# Side-chain choices in a nanobody against YtxJ

The starting design is a 125-residue nanobody (VHH) set against YtxJ, a bacillithiol system redox-active protein from Bacteroidota. Its CDR2 lies across a pair of helices, while CDR3 reaches over the neighbouring loops. Every structure and outcome here is computed, with designs judged at their predicted interfaces and nothing measured.

Target sequence (possibly one domain of the protein): MNKPYLASEDTLSEIRIQSHSDNVPGVFIFKHSTRCSISSMALRRFLEVMENMQTPYYILLVIENRILSNAVSETFSVIHQSPQVLWIKNGECIKNTSHLEITSSWLLECIKKQLLA

Starting nanobody: QVQLVESGGGSVQAGGSLRLSCAASGSTSSVKIFGWFRQAPGKEREGVAALSVKYGIAYYANSVKGRFTVSLDNAKNTVYLQMNSLKPEDTALYYCAAATRGWGLWYDVDNFDYWGQGTQVTVSA

Modelled complex:
């Protein structure tokens, strides 16, 4: 089971389409810096939640994909951070957080709010 | 290896209630999501509800929200589907399923590794 990566514009388009599904709380994008221990620790917490909730997610390796990382910031009108989580719903980023604010409780709150809506 | 055995199906009039049970045995600690699916004659199997084992949070299909509740009794390794306000459209063979993989979608049959035999639910007008 390979982790899903956002490494192309085609995948970004598919994320936007998938984010319209009524069967998911949205699609989450994790911007990851492979050279940052804070990013690696946040990624571990992120993956534990997403995999145990089976919530759609993608990992964007920001150093390896700088052009695509900039495109994400422009497409969703979110200032780039790393690490950063973007919550995509109906083709828009409706919430984001970064650095030490990437917590299991933040992620679960997002998922639960959408399931109750 | 996970084994799943459903029970509690039957016939009921519209507006009635049924509670399905799914007894899980084997390597149940590996299960991330328990799911309930259903298949009506001539239709594809569809996701009804799912429950995250770690977080106790449930997903529901829009057609059953507010009427169905999924729950887990950890001590008995038994998953329940409480079905209230039943409609003739709920008539189907109901399956319990378990997913052990990290990547997948709660409503996608291909995400689930283990399946029960199914229990019939029939709702008469």
């Amino acid at each position: 089971m390979n982790k899903p990566y956002l490494a192309s514009e085609d995948t970004l388009s598919e994320i936007r389409i998938q984010s319209h599904s009524d069967n998911v709380p949205g699609v989450f994008i994790f911007k990851h810096s492979t050279r940052c221990s804070i990013s690696s620790m946040a990624l571990r917490r992120f993956l534990e939640v997403m995999e145990n909730m089976q919530t759609p997610y993608y990992i964007l390796l920001v150093i390896e994909n700088r052009i695509l990382s900039n495109a994400v910031s422009e497409t969703f009108s979110v200032i780039h951070q790393s690490p950063q989580v973007l919550w995509i719903k109906n083709g828009e980023c409706i919430k984001n957080t970064s650095h030490l604010e990437i917590t299991s409780s933040w992620l679960l709150e997002c998922i639960k709010k959408q399931l109750l809506a | 290896q996970v084994q799943l055995v459903e029970s509690g199906g039957g016939s009921v009039q519209a507006g009635g209630s049924l509670r399905l049970s799914c007894a899980a045995s084997g390597s149940t600690s590996s299960v991330k999501i328990f799911g309930w699916f259903r298949q009506a004659p001539g239709k594809e199997r569809e996701g009804v509800a799912a429950l995250s084992v770690k977080y106790g949070i449930a997903y529901y299909a829009n057609s059953v929200k507010g009427r169905f509740t999924v729950s887990l009794d950890n001590a008995k390794n038994t998953v329940y589907l409480q079905m209230n306000s039943l409609k003739p459209e709920d008539t189907a063979l109901y399956y319990c399923a378990a997913a052990t993989r990290g990547w997948g979608l709660w409503y996608d049959v291909d995400n689930f590794d283990y399946w029960g035999q199914g229990t019939q639910v029939t709702v008469s007008a």

Numbering is sequential along each chain and follows no antibody scheme. In CDR2, binder Y55, I57 and Y59 surround target M53, S52 hydrogen-bonds to the backbone of target N52, and K54 forms a salt bridge with target E48. I33 in CDR1 rests against target M53 and Q54. CDR3 meets target P4, N23, Q54, P56 and Y57. Each trial mutates the parent, meaning the best design so far, and is compared with it.

## CDR3 around target Q54

Trial 1 makes W103→Y and N111→S, both in CDR3, and the variant ranks better. W103 lies against target P4 and Y57, whereas the smaller tyrosine contacts target M1. N111 hydrogen-bonds to target Q54, which serine only grazes. Nearby, the backbone hydrogen bond to Q54 passes from binder R101 to W106, and binder Y107 picks up target V24. The gain may come from the loop resettling, though neither mutation can be credited alone. Both carry forward.

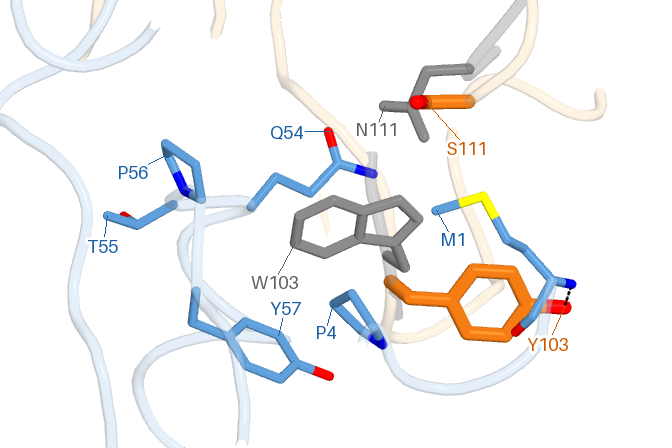
W103→Y and N111→S near target M1, P4, Q54 and Y57, with old side chains gray, new ones orange and target residues blue. Only one of the repeated predictions is pictured each time, with dashes for its possible hydrogen bonds; the text follows the consensus of the predictions, so the two can differ.

Trial 2, F112→R in CDR3, is expected to be a stronger binder. Phenylalanine hardly reaches target Q54, but arginine hydrogen-bonds to it, and the backbone bond to Q54 moves from binder W106 to Y103. A long, flexible hydrogen-bond donor plausibly suits this glutamine better than a nonpolar ring does. R112 joins the parent.

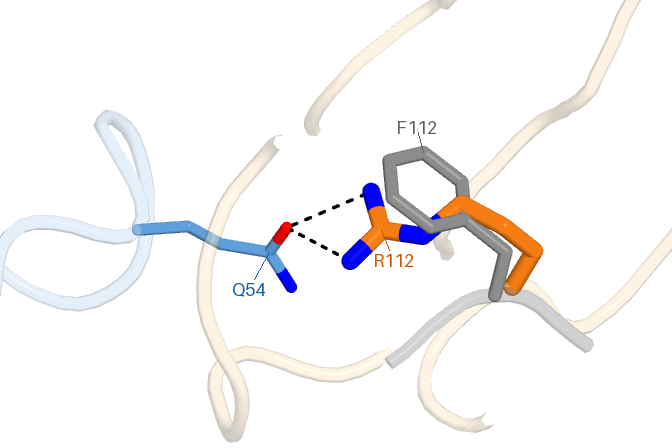
F112→R beside target Q54.

## CDR2 on the helices, CDR3 near target N23

Trial 3 tests Y55→D in CDR2, which ranks far worse. The tyrosine covers target V49, N52, M53 and L108, a largely hydrophobic helical patch, and with aspartate the nanobody cannot be placed reliably. The likely cost is losing that cover while putting a charge against nonpolar side chains.

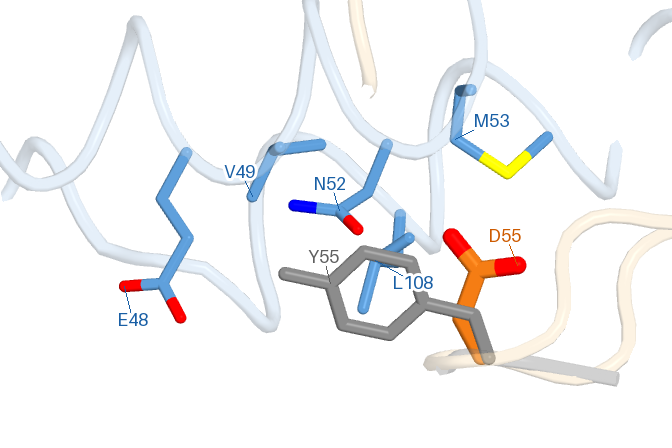
Y55→D laid onto the parent's pose, with target E48, V49, N52, M53 and L108.

In trial 4, W106→F in CDR3 comes out far behind in the prediction. Tryptophan hydrogen-bonds to the backbone of target N23, while phenylalanine only brushes N23 and Q54. The smaller ring has no counterpart to the indole NH, so aromatic character alone seems insufficient here.

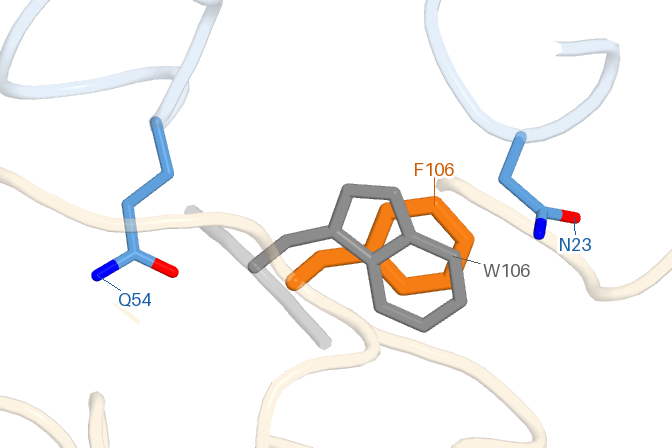
W106→F near target N23 and Q54.

Trial 5 pairs S52→Q in CDR2 with R101→L in CDR3 and ranks much lower. In the parent's model, S52 hydrogen-bonds to the backbone of target N52 and touches M53, and the backbone of R101 again bonds to target Q54. The variant has no dependable binding mode. Glutamine may be too long for the serine's space, but the leucine could also be responsible.

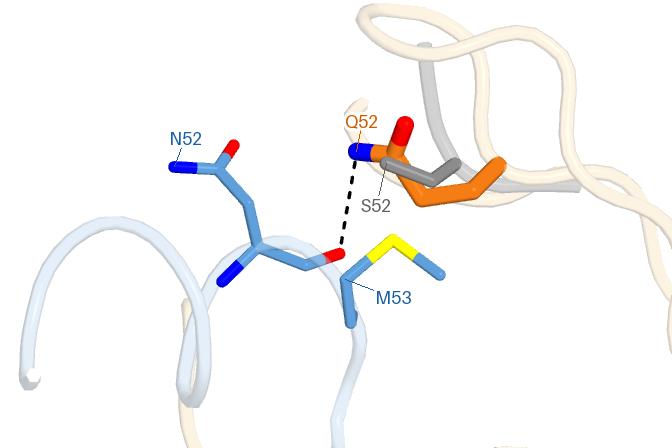
S52→Q beside target N52 and M53.

Trial 6 is Y59→I in CDR2, and it is expected to be a weaker binder. Tyrosine contacts target P25, M53 and L115 and hydrogen-bonds to T55 and the M53 backbone. Isoleucine keeps the nonpolar contacts with M53 and L115 but loses P25 and the hydrogen bonds. The site appears to reward both the ring's reach and its hydroxyl.

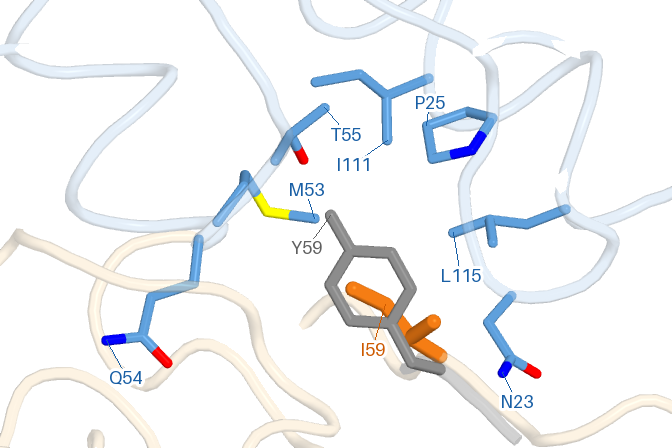
Y59→I among target P25, M53, T55 and L115.

With I57→Y in CDR2, trial 7 ranks far lower. Isoleucine sits against target M53 and K112, and tyrosine keeps these while adding L108 and L115. The contacts don't explain the drop, although the larger ring may fit awkwardly against the helices. Touching more of the target does not guarantee a better design.

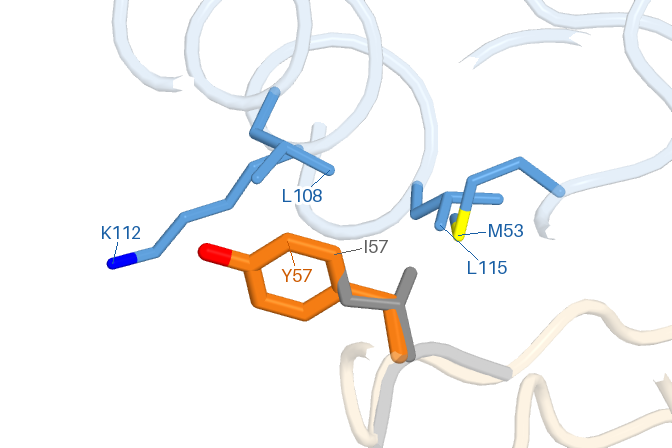
I57→Y with target M53, L108, K112 and L115.

Trial 8 combines A58→F in CDR2 with W106→Y in CDR3, and the result ranks far worse. In the parent, A58 just skims target L115 and W106 bonds to the target N23 backbone. The variant's placement is too uncertain to read new contacts. Tyrosine might not put its donor where tryptophan does, in keeping with trial 4, but the added bulk at 58 is an equally open explanation.

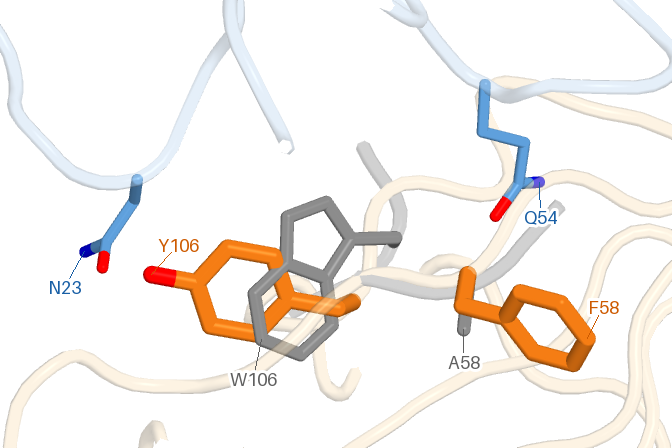
W106→Y and A58→F laid onto the parent's pose, with target N23 and Q54.

For trial 9, Y55→W in CDR2 comes out behind in the prediction. Tryptophan retains the tyrosine's contacts with target V49, N52, M53 and L108 and extends to E48. Unlike aspartate, it preserves a defined interface. That suggests the patch takes an aromatic ring well, with tyrosine the better fit in size or shape.

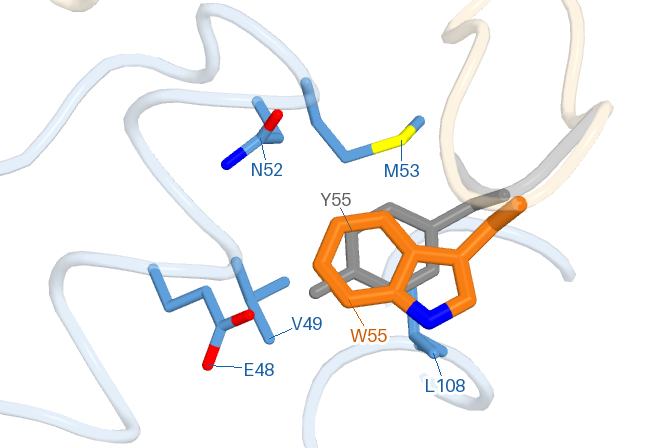
Y55→W over target E48, V49, N52, M53 and L108.

## CDR3 at the target's N-terminus and loops

Trial 10, Y103→F in CDR3, ranks about level with the parent. Removing the hydroxyl loses the contact with target M1, while the backbone hydrogen bond to target Q54 survives. Neither the hydroxyl nor the M1 contact seems to add much. The parent keeps its tyrosine.

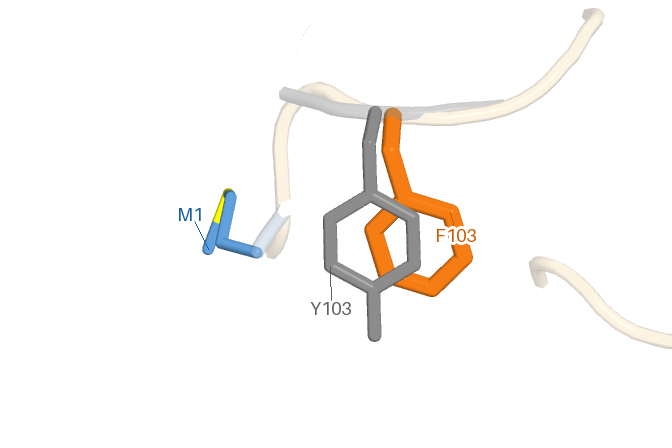
Y103→F near target M1.

Trial 11 restores the original residue with Y103→W, and the ranking is essentially unchanged. Like tyrosine, tryptophan touches target M1 and bonds through its backbone to Q54. These aromatics look interchangeable, perhaps because that bond needs no particular ring. This hints that N111→S mattered in trial 1, though the comparison now includes R112. Y103 stays.

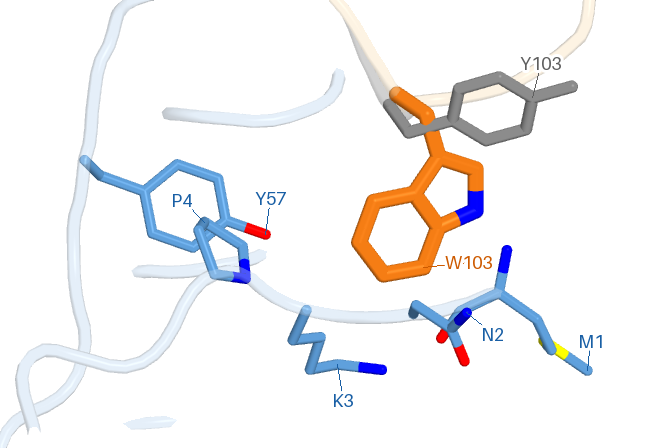
Y103→W with target M1, N2, K3, P4 and Y57.

In trial 12, the CDR3 mutations Y107→Q and R112→S together rank much worse. Y107 rests on target N23, whereas glutamine only skirts S21, N23 and V24. Serine at 112 makes no lasting contact, so the arginine's hydrogen bond to target Q54 disappears, as does the one from the binder Y103 backbone. The loss agrees with trial 2, but the missing ring at 107 may contribute too.

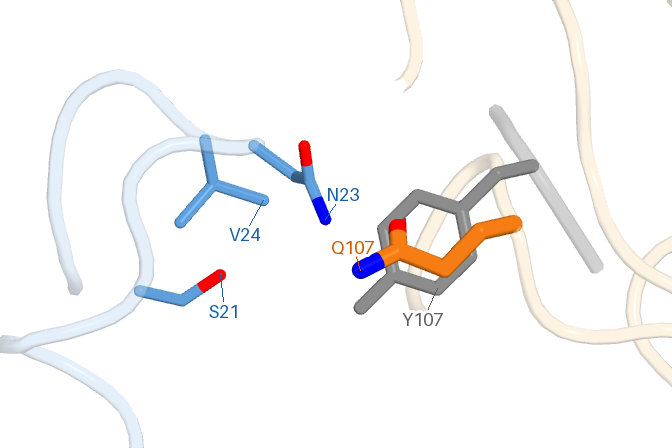
Y107→Q near target S21, N23 and V24.

## Across the helical patch and the Q54 loop

Trial 13 joins Y55→D in CDR2 to Y107→E in CDR3 and comes out far behind in the prediction. Acids replace the rings lying on the target's V49, M53 and L108 patch and on N23, and no convincing complex emerges. Y55→D does this by itself, so the trial says little about glutamate at 107.

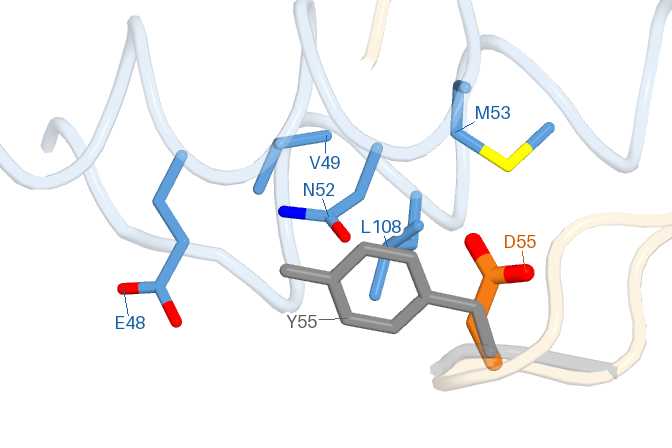
Y55→D laid onto the parent's pose, with target E48, V49, N52, M53 and L108.

Trial 14, with S52→L in CDR2 and Y103→M in CDR3, is expected to be a much weaker binder. The parent has S52 against target N52 and M53, and Y103 against target M1 and Q54, but the variant's position is unresolved. Leucine is bulkier than serine and lacks a hydroxyl, so crowding would fit both this result and trial 5. However, S52 never changes alone, and 103 is only known to tolerate aromatics.

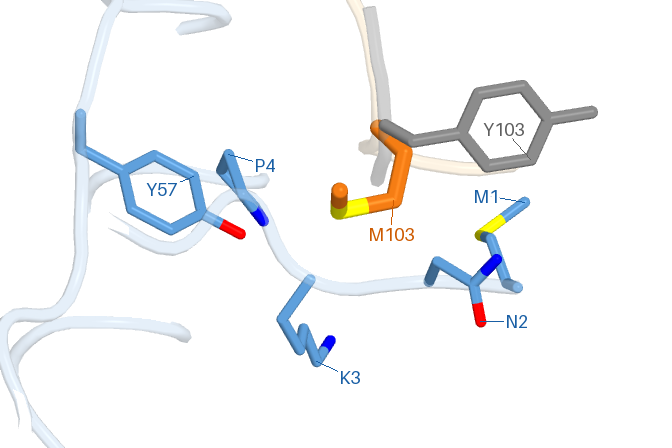
Y103→M with target M1, N2, K3, P4 and Y57.

Trial 15 introduces G102→F and S111→D in CDR3, and it ranks far lower. Glycine lies at the fringe of target E51 and Q54, and phenylalanine settles against E51. Aspartate gives up the serine's faint touch on Q54. Binder I33 also loses target M53, and Y103 loses target M1. These wider losses suggest a shifted loop, whether from replacing a flexible glycine, adding a charge, or both.

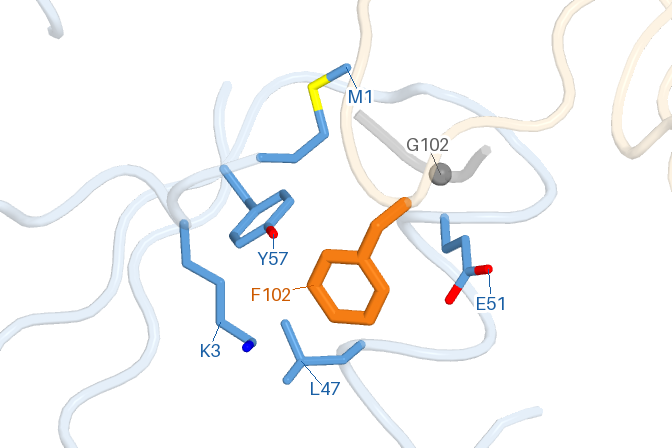
G102→F near target M1, K3, L47, E51 and Y57.

With L105→W and S111→N in CDR3, trial 16 ranks worse. Tryptophan keeps the leucine's contact with target P56 and adds Q18, and binder W106 gains packing against target N23. Asparagine loses the serine's light contact with Q54 and does not recover the hydrogen bond it made in the starting design. The added contacts bring no net benefit, and the cost cannot be assigned to either mutation.

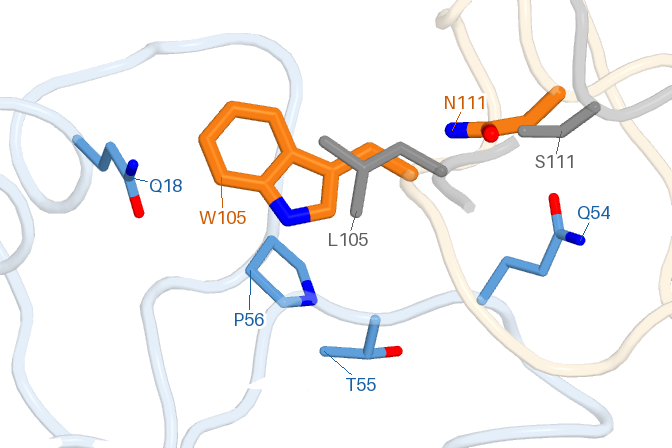
L105→W and S111→N with target Q18, Q54, T55 and P56.

Trial 17 makes Y55→G and Y59→L in CDR2, which ranks far worse. Glycine leaves no side chain to cover target V49, N52, M53 and L108, and leucine cannot supply the tyrosine's hydrogen bonds to target T55 and the M53 backbone. The prediction finds no trustworthy docking. Both positions suffer when changed singly, so both probably contribute.

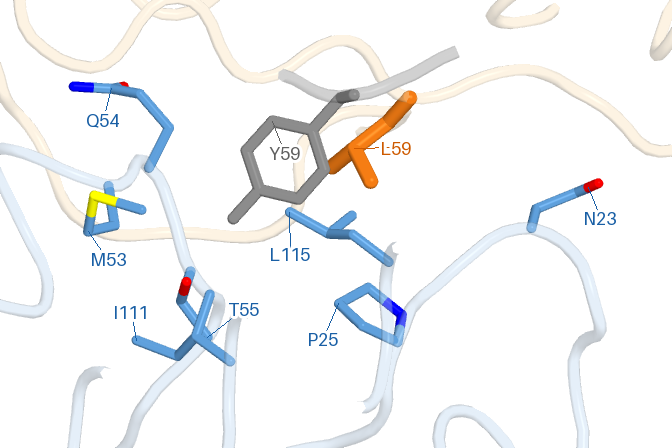
Y59→L among target P25, M53, T55 and L115.

## The whole interface

The best design is the one from trial 2, carrying W103→Y, N111→S and F112→R. It ranks far better than the start, and its interface is predicted with confidence. Its model also shows binder K32 against target N52, and framework N62 hydrogen-bonding to target D22.

Final nanobody: QVQLVESGGGSVQAGGSLRLSCAASGSTSSVKIFGWFRQAPGKEREGVAALSVKYGIAYYANSVKGRFTVSLDNAKNTVYLQMNSLKPEDTALYYCAAATRGYGLWYDVDSRDYWGQGTQVTVSA

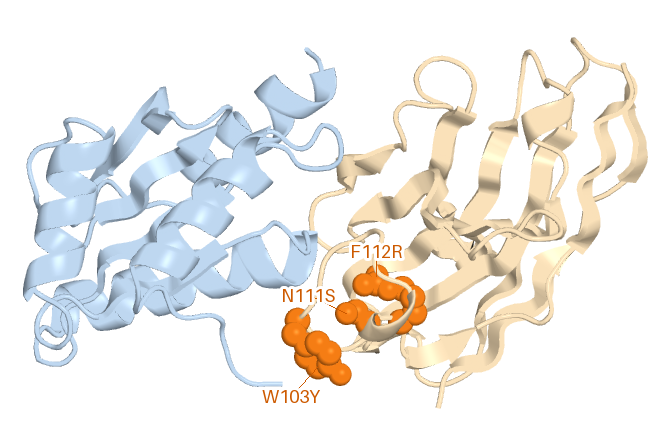
The final complex, with the target pale blue, the binder pale orange and side chains that differ from the start as orange spheres.

On the helices around target M53, the predictions favor a closely fitted CDR2: tyrosine at 55 for the hydrophobic patch, compact isoleucine at 57, and tyrosine at 59 for both packing and hydrogen bonds. On the target's loops, they favor tryptophan at binder 106 to bond with the N23 backbone, and arginine at binder 112 to reach Q54. Position 103 accepts tyrosine, phenylalanine or tryptophan.

Keeping binder S52, A58, R101, G102, L105, Y107 and S111 is the cautious choice, though that evidence comes only from paired mutations. The K54 salt bridge to target E48 persists but is untested. The predictions argue against an acid at binder 55, extra bulk at 55 or 57, and side chains that give up the hydrogen bonds at 59 or 106.